# Side-chain chemistry at the interface of a minibinder and a COX assembly protein

A helical protein surface that mixes hydrophobic, polar and charged side chains poses a problem of balance: a partner must cover nonpolar groups without stranding polar ones away from water. This problem was examined for the COX assembly mitochondrial protein of *Cyanidiococcus yangmingshanensis* by editing a 92-residue minibinder. All structures and binding effects were predicted by computation, and none was measured.

Target sequence: MATGAPAPDSELDPELDPELTNLAELQVIERMRKAAFAKCEEQVQAYVACTRERTVSVIWACRSLLHSLNECVRQYTGAEDHRLHRIEYAKDHPSAVKSWNRASEPQTRP

Starting binder sequence: DESEEKKREIRKIVAQIAEAAEELVQALKKAKDDDDDDEEDEEIEIIADLILFMIKQLKKIMASGPLSEEDLIEALKFLLIIVLLLFLALDQ

Structure prediction before any mutation:
């Protein structure tokens, strides 16, 4: 049987990765970063709490909390997160998809 | 009465500065997207997102009903931190 039906292969195949237009890629990155930032709300609140006690010294006194927030955001902006956000975007915007690629092609070296 | 008029003027000025800061942050993020091969750009993106978060908090303070003097002082503190973070981001 041919599998010409809508997208069950792309939803079930973790190796598929849509190639999007350049504008769509910018939107995906923004959505991914926004979602990651929202998941790091505890670190944001810790930074804000640190700033409440300070004014001018905030730049250096709260800097470790800024780095902790950056590390938290990096947890949610990895290659797999980026791929999942591309897939979700492609489902919402099929016209933005240039092609569906396979990530399972052999990667030998950077 | 004069105190209320001053509070309205401060509210207007704070709102204008908050909008200007938001526009500057959006321009900064757009400019950094064009040059995306620098690790400092990653830190600048976090700073920009923090500024946008703090602008949202500032807008909540300014939009809440009666403005006490404590609310205005807190709003001015957020503004100061926003400005300092903008300097940090632009100095990169």
């Amino acid at each position: 049987m041919a599998t010409g039906a809508p997208a069950p292969d792309s939803e079930l195949d973790p190796e598929l990765d849509p190639e999007l237009t350049n504008l769509a890629e910018l939107q995906v990155i923004e959505r991914m970063r926004k979602a990651a930032f929202a998941k790091c709300e505890e670190q944001v609140q810790a930074y804000v709490a640190c700033t409440r006690e300070r004014t001018v010294s905030v730049i250096w006194a709260c800097r470790s909390l800024l780095h902790s927030l950056n590390e938290c955001v990096r947890q949610y902006t990895g290659a797999e997160d980026h791929r999942l956000h591309r897939i979700e975007y492609a489902k919402d915007h099929p016209s933005a998809v240039k092609s569906w690629n396979r990530a399972s092609e052999p990667q030998t070296r950077p | 009465d004069e105190s209320e008029e001053k509070k309205r003027e401060i509210r207007k000025i704070v709102a204008q500065i908050a909008e200007a800061a938001e526009e500057l942050v959006q321009a900064l993020k757009k400019a950094k997207d064009d040059d995306d091969d620098d690790e400092e750009d990653e830190e600048i993106e976090i700073i920009a997102d923090l500024i946008l978060f703090m602008i949202k908090q500032l807008k909540k303070i300014m939009a809440s009903g009666p403005l006490s003097e404590e609310d205005l002082i807190e709003a001015l503190k957020f503004l100061l931190i926003i400005v300092l973070l903008l300097f940090l981001a632009l100095d990169q």

Each mutant was made from, and compared with, the best design so far, termed the baseline.

## The faces of binder helices 2 and 3

The first mutant combined E43K and F53H in helix 2. The starting design could not be placed reliably on the target, so neither original residue had assignable contacts. The mutant was predicted to bind less strongly than the baseline and was set aside. Its placement was also uncertain, leaving the loss unexplained.

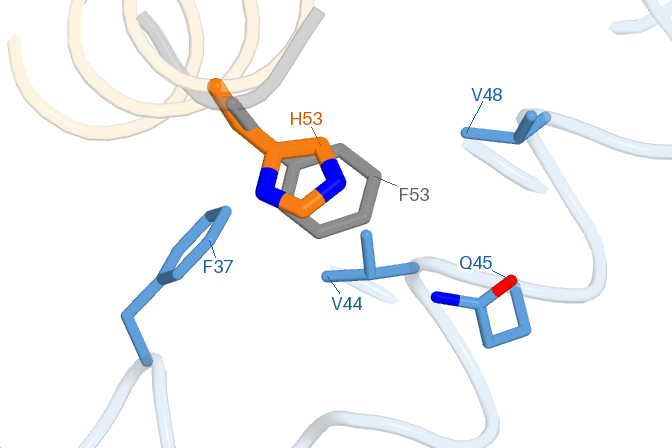
The F53H edit near target Phe37, Val44, Gln45 and Val48, with the old side chain in gray, the new one in orange and target residues in blue. In every panel, a dashed line is a polar contact in that particular model; only those that persist from model to model count as bonds in the text.

K77H replaced a helix 3 lysine whose partners were likewise unknown. Benchmarked against the baseline, this mutant ranked higher for predicted binding and was carried forward. The binder now took a defined position, with His77 hydrogen-bonded to target Thr51 and packed against target Thr51 and Arg52. A compact, largely neutral ring probably suited the neighborhood of an arginine better than a flexible cation did.

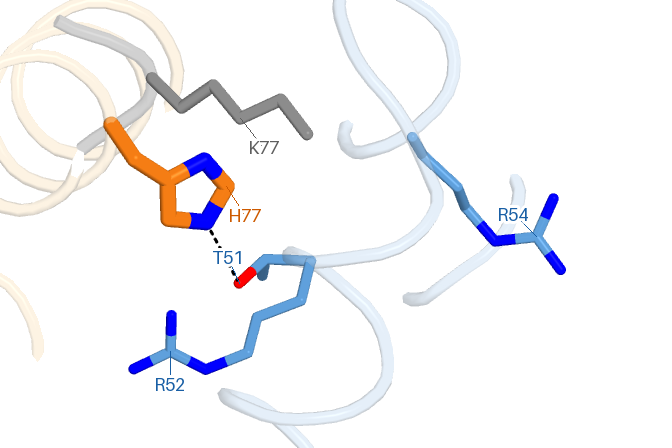
The K77H edit beside target Thr51, Arg52 and Arg54.

E42D shortened a glutamate paired with target Arg74, while F53Y added a hydroxyl to a ring resting on target Phe37 and Val44. With both applied, modelled binding was enhanced, and the pair was retained. Asp42 kept the salt bridge, and Tyr53 kept the packing while adding a hydrogen bond to target Gln45. Elsewhere, the binder gained packing against target Leu66 and Thr55 and lost both an attractive and a repulsive contact with target Glu30. The new hydrogen bond may have helped, although neither edit was tested alone.

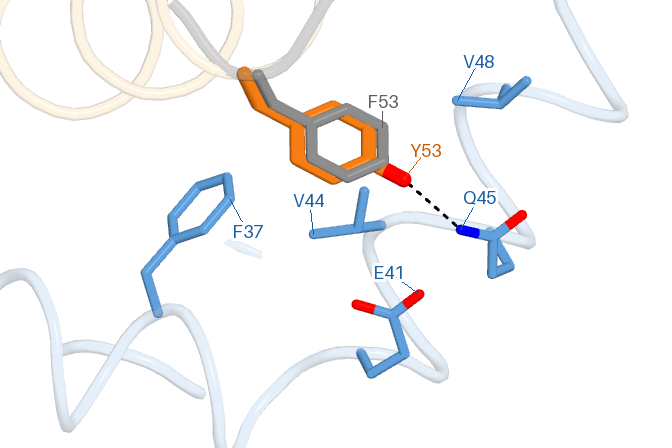
The F53Y edit among target Phe37, Glu41, Val44, Gln45 and Val48.

## The surface around target Tyr47, Leu69 and Asn70

E45D and L50Q altered a glutamate salt-bridged to target Arg33 and a leucine lying against target Tyr47 and Leu69. Together they sharply decreased the computed affinity and were discarded. The binder no longer had a dependable position, plausibly because a polar amide was costly to bury where the leucine had been.

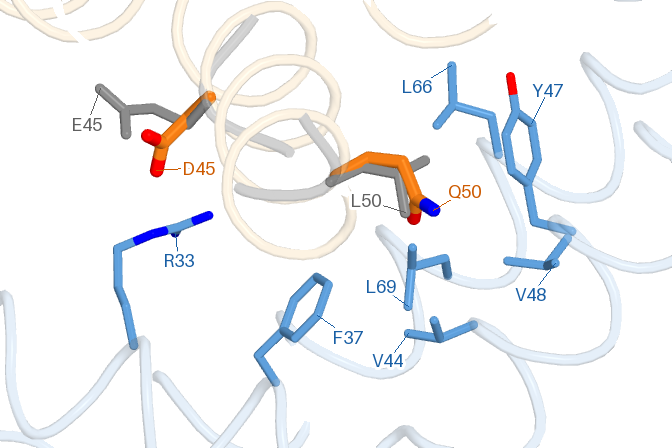
The L50Q and E45D edits, superimposed on the earlier design's pose, near target Arg33, Phe37, Tyr47 and Leu69.

L50K changed the same leucine, alongside L85I at a helix 3 residue that also touched target Tyr47. Predicted recognition of the target was far poorer, and the baseline stood. Again no reliable complex emerged. Both mutants suggested a need for a nonpolar side chain at binder position 50, though each carried a second edit that could have contributed.

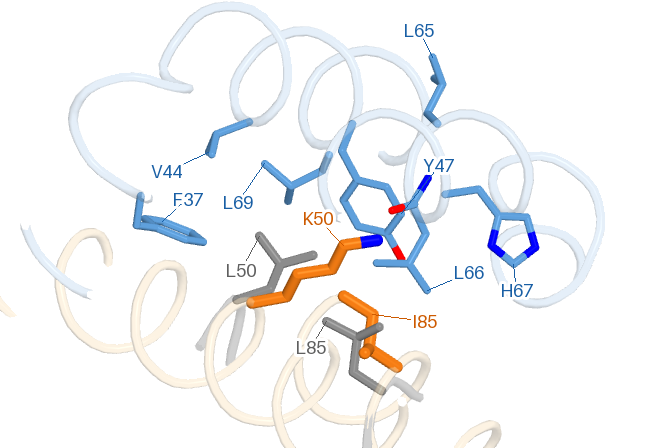
The L50K and L85I edits, superimposed on the earlier design's pose, near target Phe37, Tyr47, Leu66 and Leu69.

I46T and I81V trimmed two isoleucines. Binder Ile46 had touched target Phe37, Leu66, Leu69, Asn70 and Val73, and binder Ile81 had touched target Thr51 and Val58. The mutant was predicted to bind more strongly and became the baseline. Thr46 still met target Leu69 and Asn70 and now hydrogen-bonded to the latter, while Val81 stayed on target Thr51. Binder His77 shifted its hydrogen bond to the backbone of that threonine, Leu84 reached target Ile59, and Glu43 lost a salt bridge to target Arg63. The smaller side chains may have let both helices settle differently, trading some packing for a polar bond.

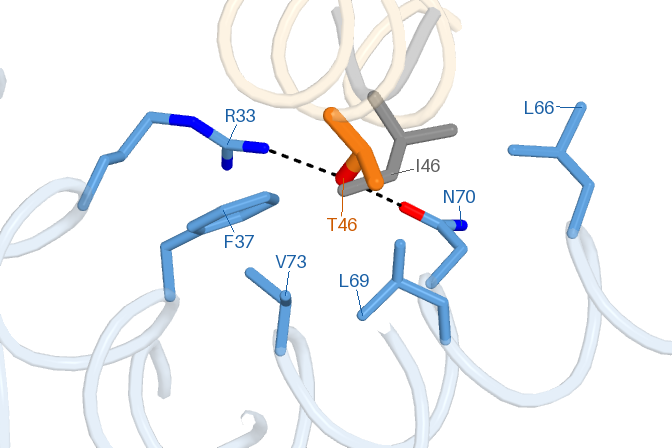
The I46T edit among target Arg33, Phe37, Leu66, Leu69, Asn70 and Val73.

E45D was next paired with T46H, changing the binder's partners for target Arg33 and for target Leu69 and Asn70, respectively. This mutant ranked below the baseline for computed binding and was dropped. Asp45 preserved the salt bridge. His46 still bonded to target Asn70 but left Leu69 for Val73 and Arg74, and binder Lys29 approached the like-charged target Arg33. The ring perhaps fitted less well than threonine, although the edits were not separated.

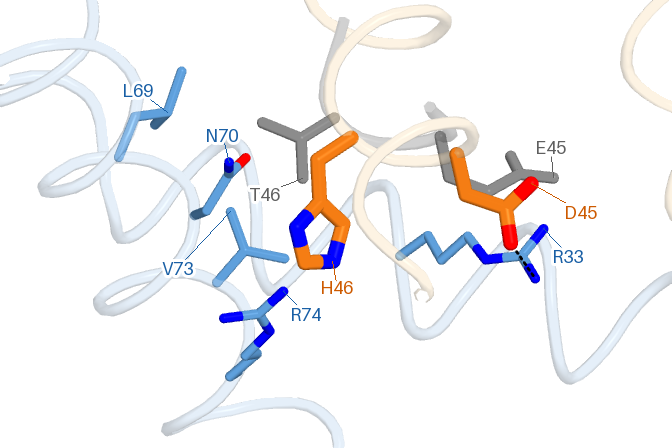
The T46H and E45D edits near target Arg33, Leu69, Asn70, Val73 and Arg74.

## The charged rim and the patch around target Leu66

K29A, in helix 1, and E74Q, in helix 3, neutralized residues paired with target Glu30 and Arg52, respectively. With these applied, predicted binding was roughly maintained, and the baseline was kept. Neither new residue held a lasting contact. The salt bridges were probably worth little, as is common where water competes for exposed charges.

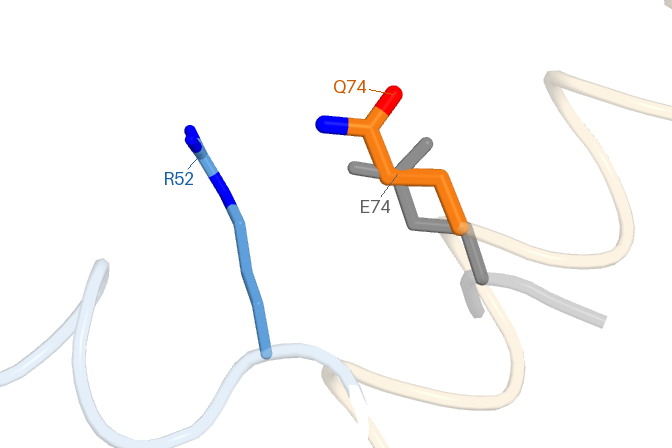
The E74Q edit beside target Arg52.

I47V shortened a residue touching target Leu66, and L88M replaced one that only grazed target Ile59, Arg63 and Leu66. The pair left modelled affinity essentially unaltered and was not adopted. Val47 remained on target Leu66 and Met88 leaned on target Ile59, suggesting tolerance of conservative hydrophobic exchanges.

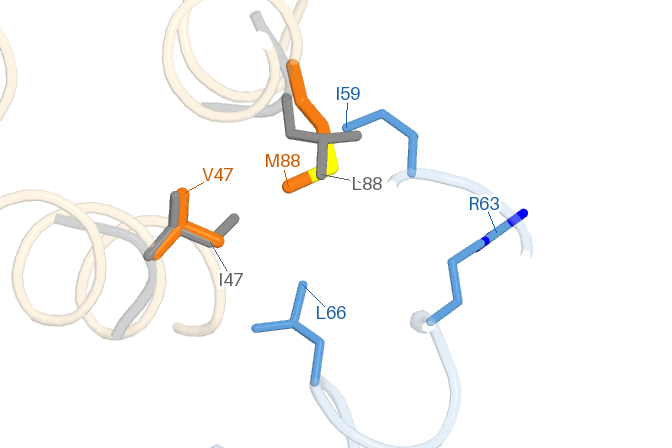
The L88M and I47V edits near target Ile59, Arg63 and Leu66.

K29E reversed the charge facing target Glu30, while E43D shortened a side chain lying against target Asn70. Recognition was predicted to be poorer, and neither edit was kept. Glu29 merely brushed target Arg33, and Asp43 scarcely reached target Asn70 and Arg74. Because removing binder Lys29 had been tolerated, lost packing at position 43 or the added negative charge seemed likelier causes than the missing salt bridge.

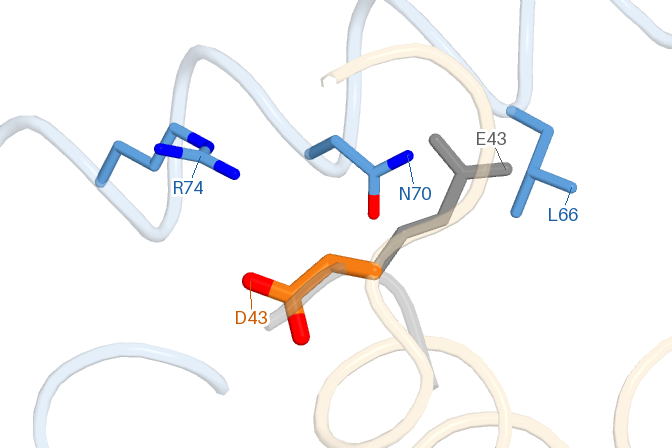
The E43D edit near target Leu66, Asn70 and Arg74.

E43L and L85Y replaced residues resting on target Asn70 and Tyr47, respectively. The mutant was computed to bind far less strongly and was rejected. Yet Leu43 spread across target Leu66, His67 and Asn70, and Tyr85 packed against target Tyr47 and Ile59, hydrogen-bonding to the former. These contacts did not explain the loss, though the bulk of Tyr85 may have been hard to accommodate.

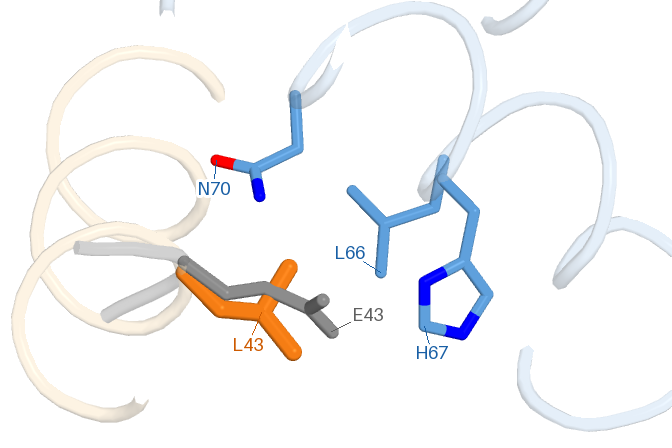
The E43L edit beside target Leu66, His67 and Asn70.

## Binder loops and the flanks of the interface

D33S changed a loop residue in marginal contact with target Leu26, and L80F enlarged a helix 3 residue on target Thr55. The mutant ranked about level with the baseline for predicted binding and was not retained. Ser33 had no stable partner, Phe80 covered target Thr55 and Val56, and binder Glu43 regained its salt bridge to target Arg63. Extra contact at this edge apparently added little.

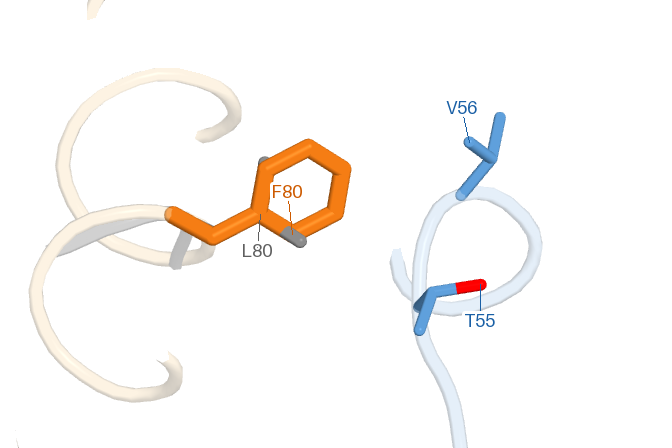
The L80F edit beside target Thr55 and Val56.

D37P altered a loop residue with no persistent target contact, and E43Y replaced the glutamate against target Asn70. With both in place, binding was expected to be enhanced, and this mutant became the baseline. Pro37 stayed out of the interface, while Tyr43 lay across target Leu66, His67 and Asn70. Leucine had reached the same residues, so contact alone did not account for the gain. The aromatic ring may have covered them better, or proline may have stiffened the loop.

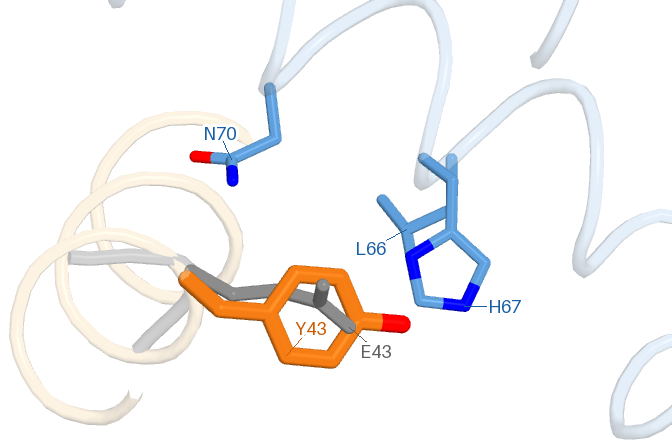
The E43Y edit beside target Leu66, His67 and Asn70.

L24E changed a helix 1 residue lacking a steady target partner, and E45L replaced a glutamate that by then only packed against target Arg33. The pair increased predicted affinity and was carried forward. Glu24 made no lasting contact and Leu45 still lay against the arginine, leaving the cause unclear. Leucine may have better matched the aliphatic stem of that side chain.

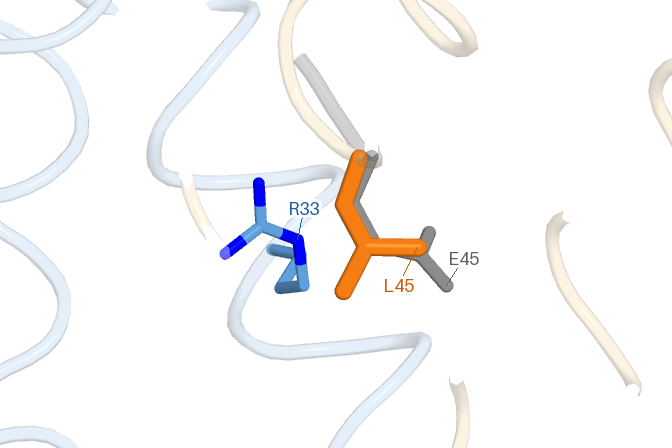
The E45L edit beside target Arg33.

S64K placed a charge on a binder loop away from the target. Modelled recognition was intact but no better, so the baseline remained. Lys64 found no partner, consistent with a neutral position, although binder Phe78 gained contact with target Val48.

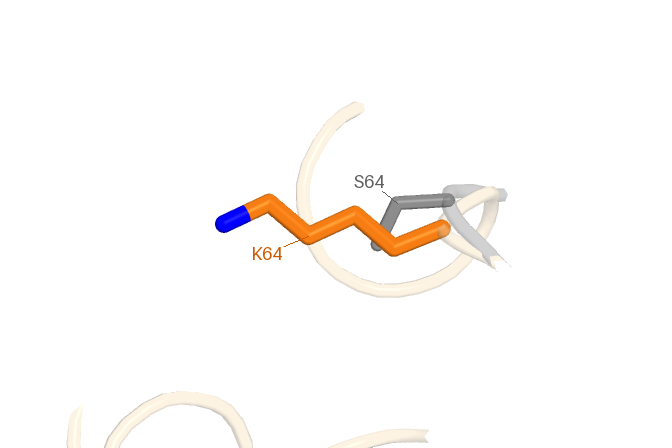
The S64K edit, with no target residue near enough to be drawn.

E39K reversed a helix 2 charge lying against target Arg74, and V81T added polarity to the valine on target Thr51. The mutant was predicted to bind less strongly and was set aside. Lys39 lost the contact, whereas Thr81 kept its own. Repulsion from the arginine was a plausible cause, as was partial burial of the new hydroxyl.

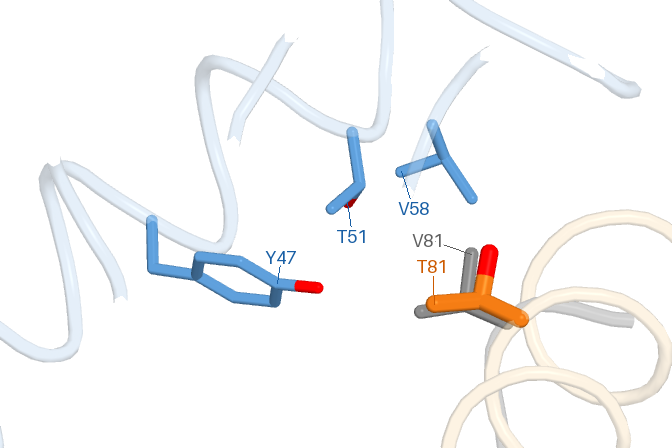
The V81T edit near target Tyr47, Thr51 and Val58.

## The assembled interface

The best design carried L24E, D37P, E42D, E43Y, E45L, I46T, F53Y, K77H and I81V. It had a confidently modelled interface and ranked far above the start for predicted binding.

Final binder sequence: DESEEKKREIRKIVAQIAEAAEEEVQALKKAKDDDDPDEEDDYILTIADLILYMIKQLKKIMASGPLSEEDLIEALHFLLVIVLLLFLALDQ

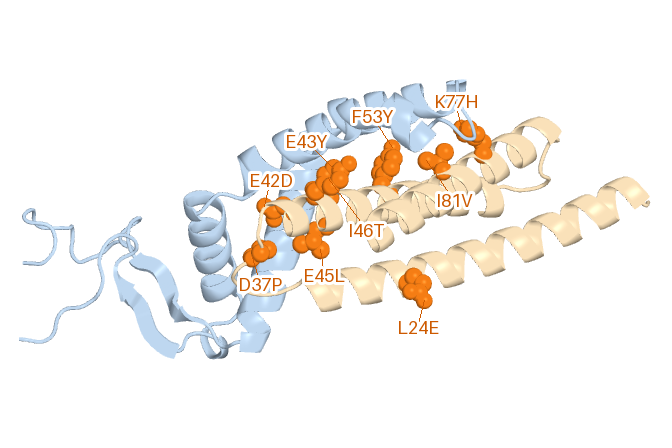
The final complex, with the target in pale blue, the binder in pale orange and side chains that differ from the start as orange spheres.

The predictions favored two binder helices with a hydrophobic center, where Leu50 and Leu85 together covered target Phe37, Tyr47, Leu66 and Leu69. Around it they favored side chains that both packed and hydrogen-bonded: His77 at target Thr51, Tyr53 at target Val44 and Gln45, and a small Thr46 at target Asn70. Only the benefit of His77 was isolated. The binder's acidic Glu39, Asp42 and Asp49 faced target Arg33 or Arg74, while aromatic Tyr43 and aliphatic Leu45, Leu80, Val81, Leu84 and Leu88 completed the packing.

On the evidence of paired edits, the predictions most disfavored polar or charged residues at binder position 50 and replacement of Leu85. Less strongly, they disfavored histidine at 46 or 53, aspartate or lysine at 43, and lysine at 39 combined with threonine at 81. Peripheral salt bridges appeared dispensable, and additional contacts did not by themselves improve predicted binding.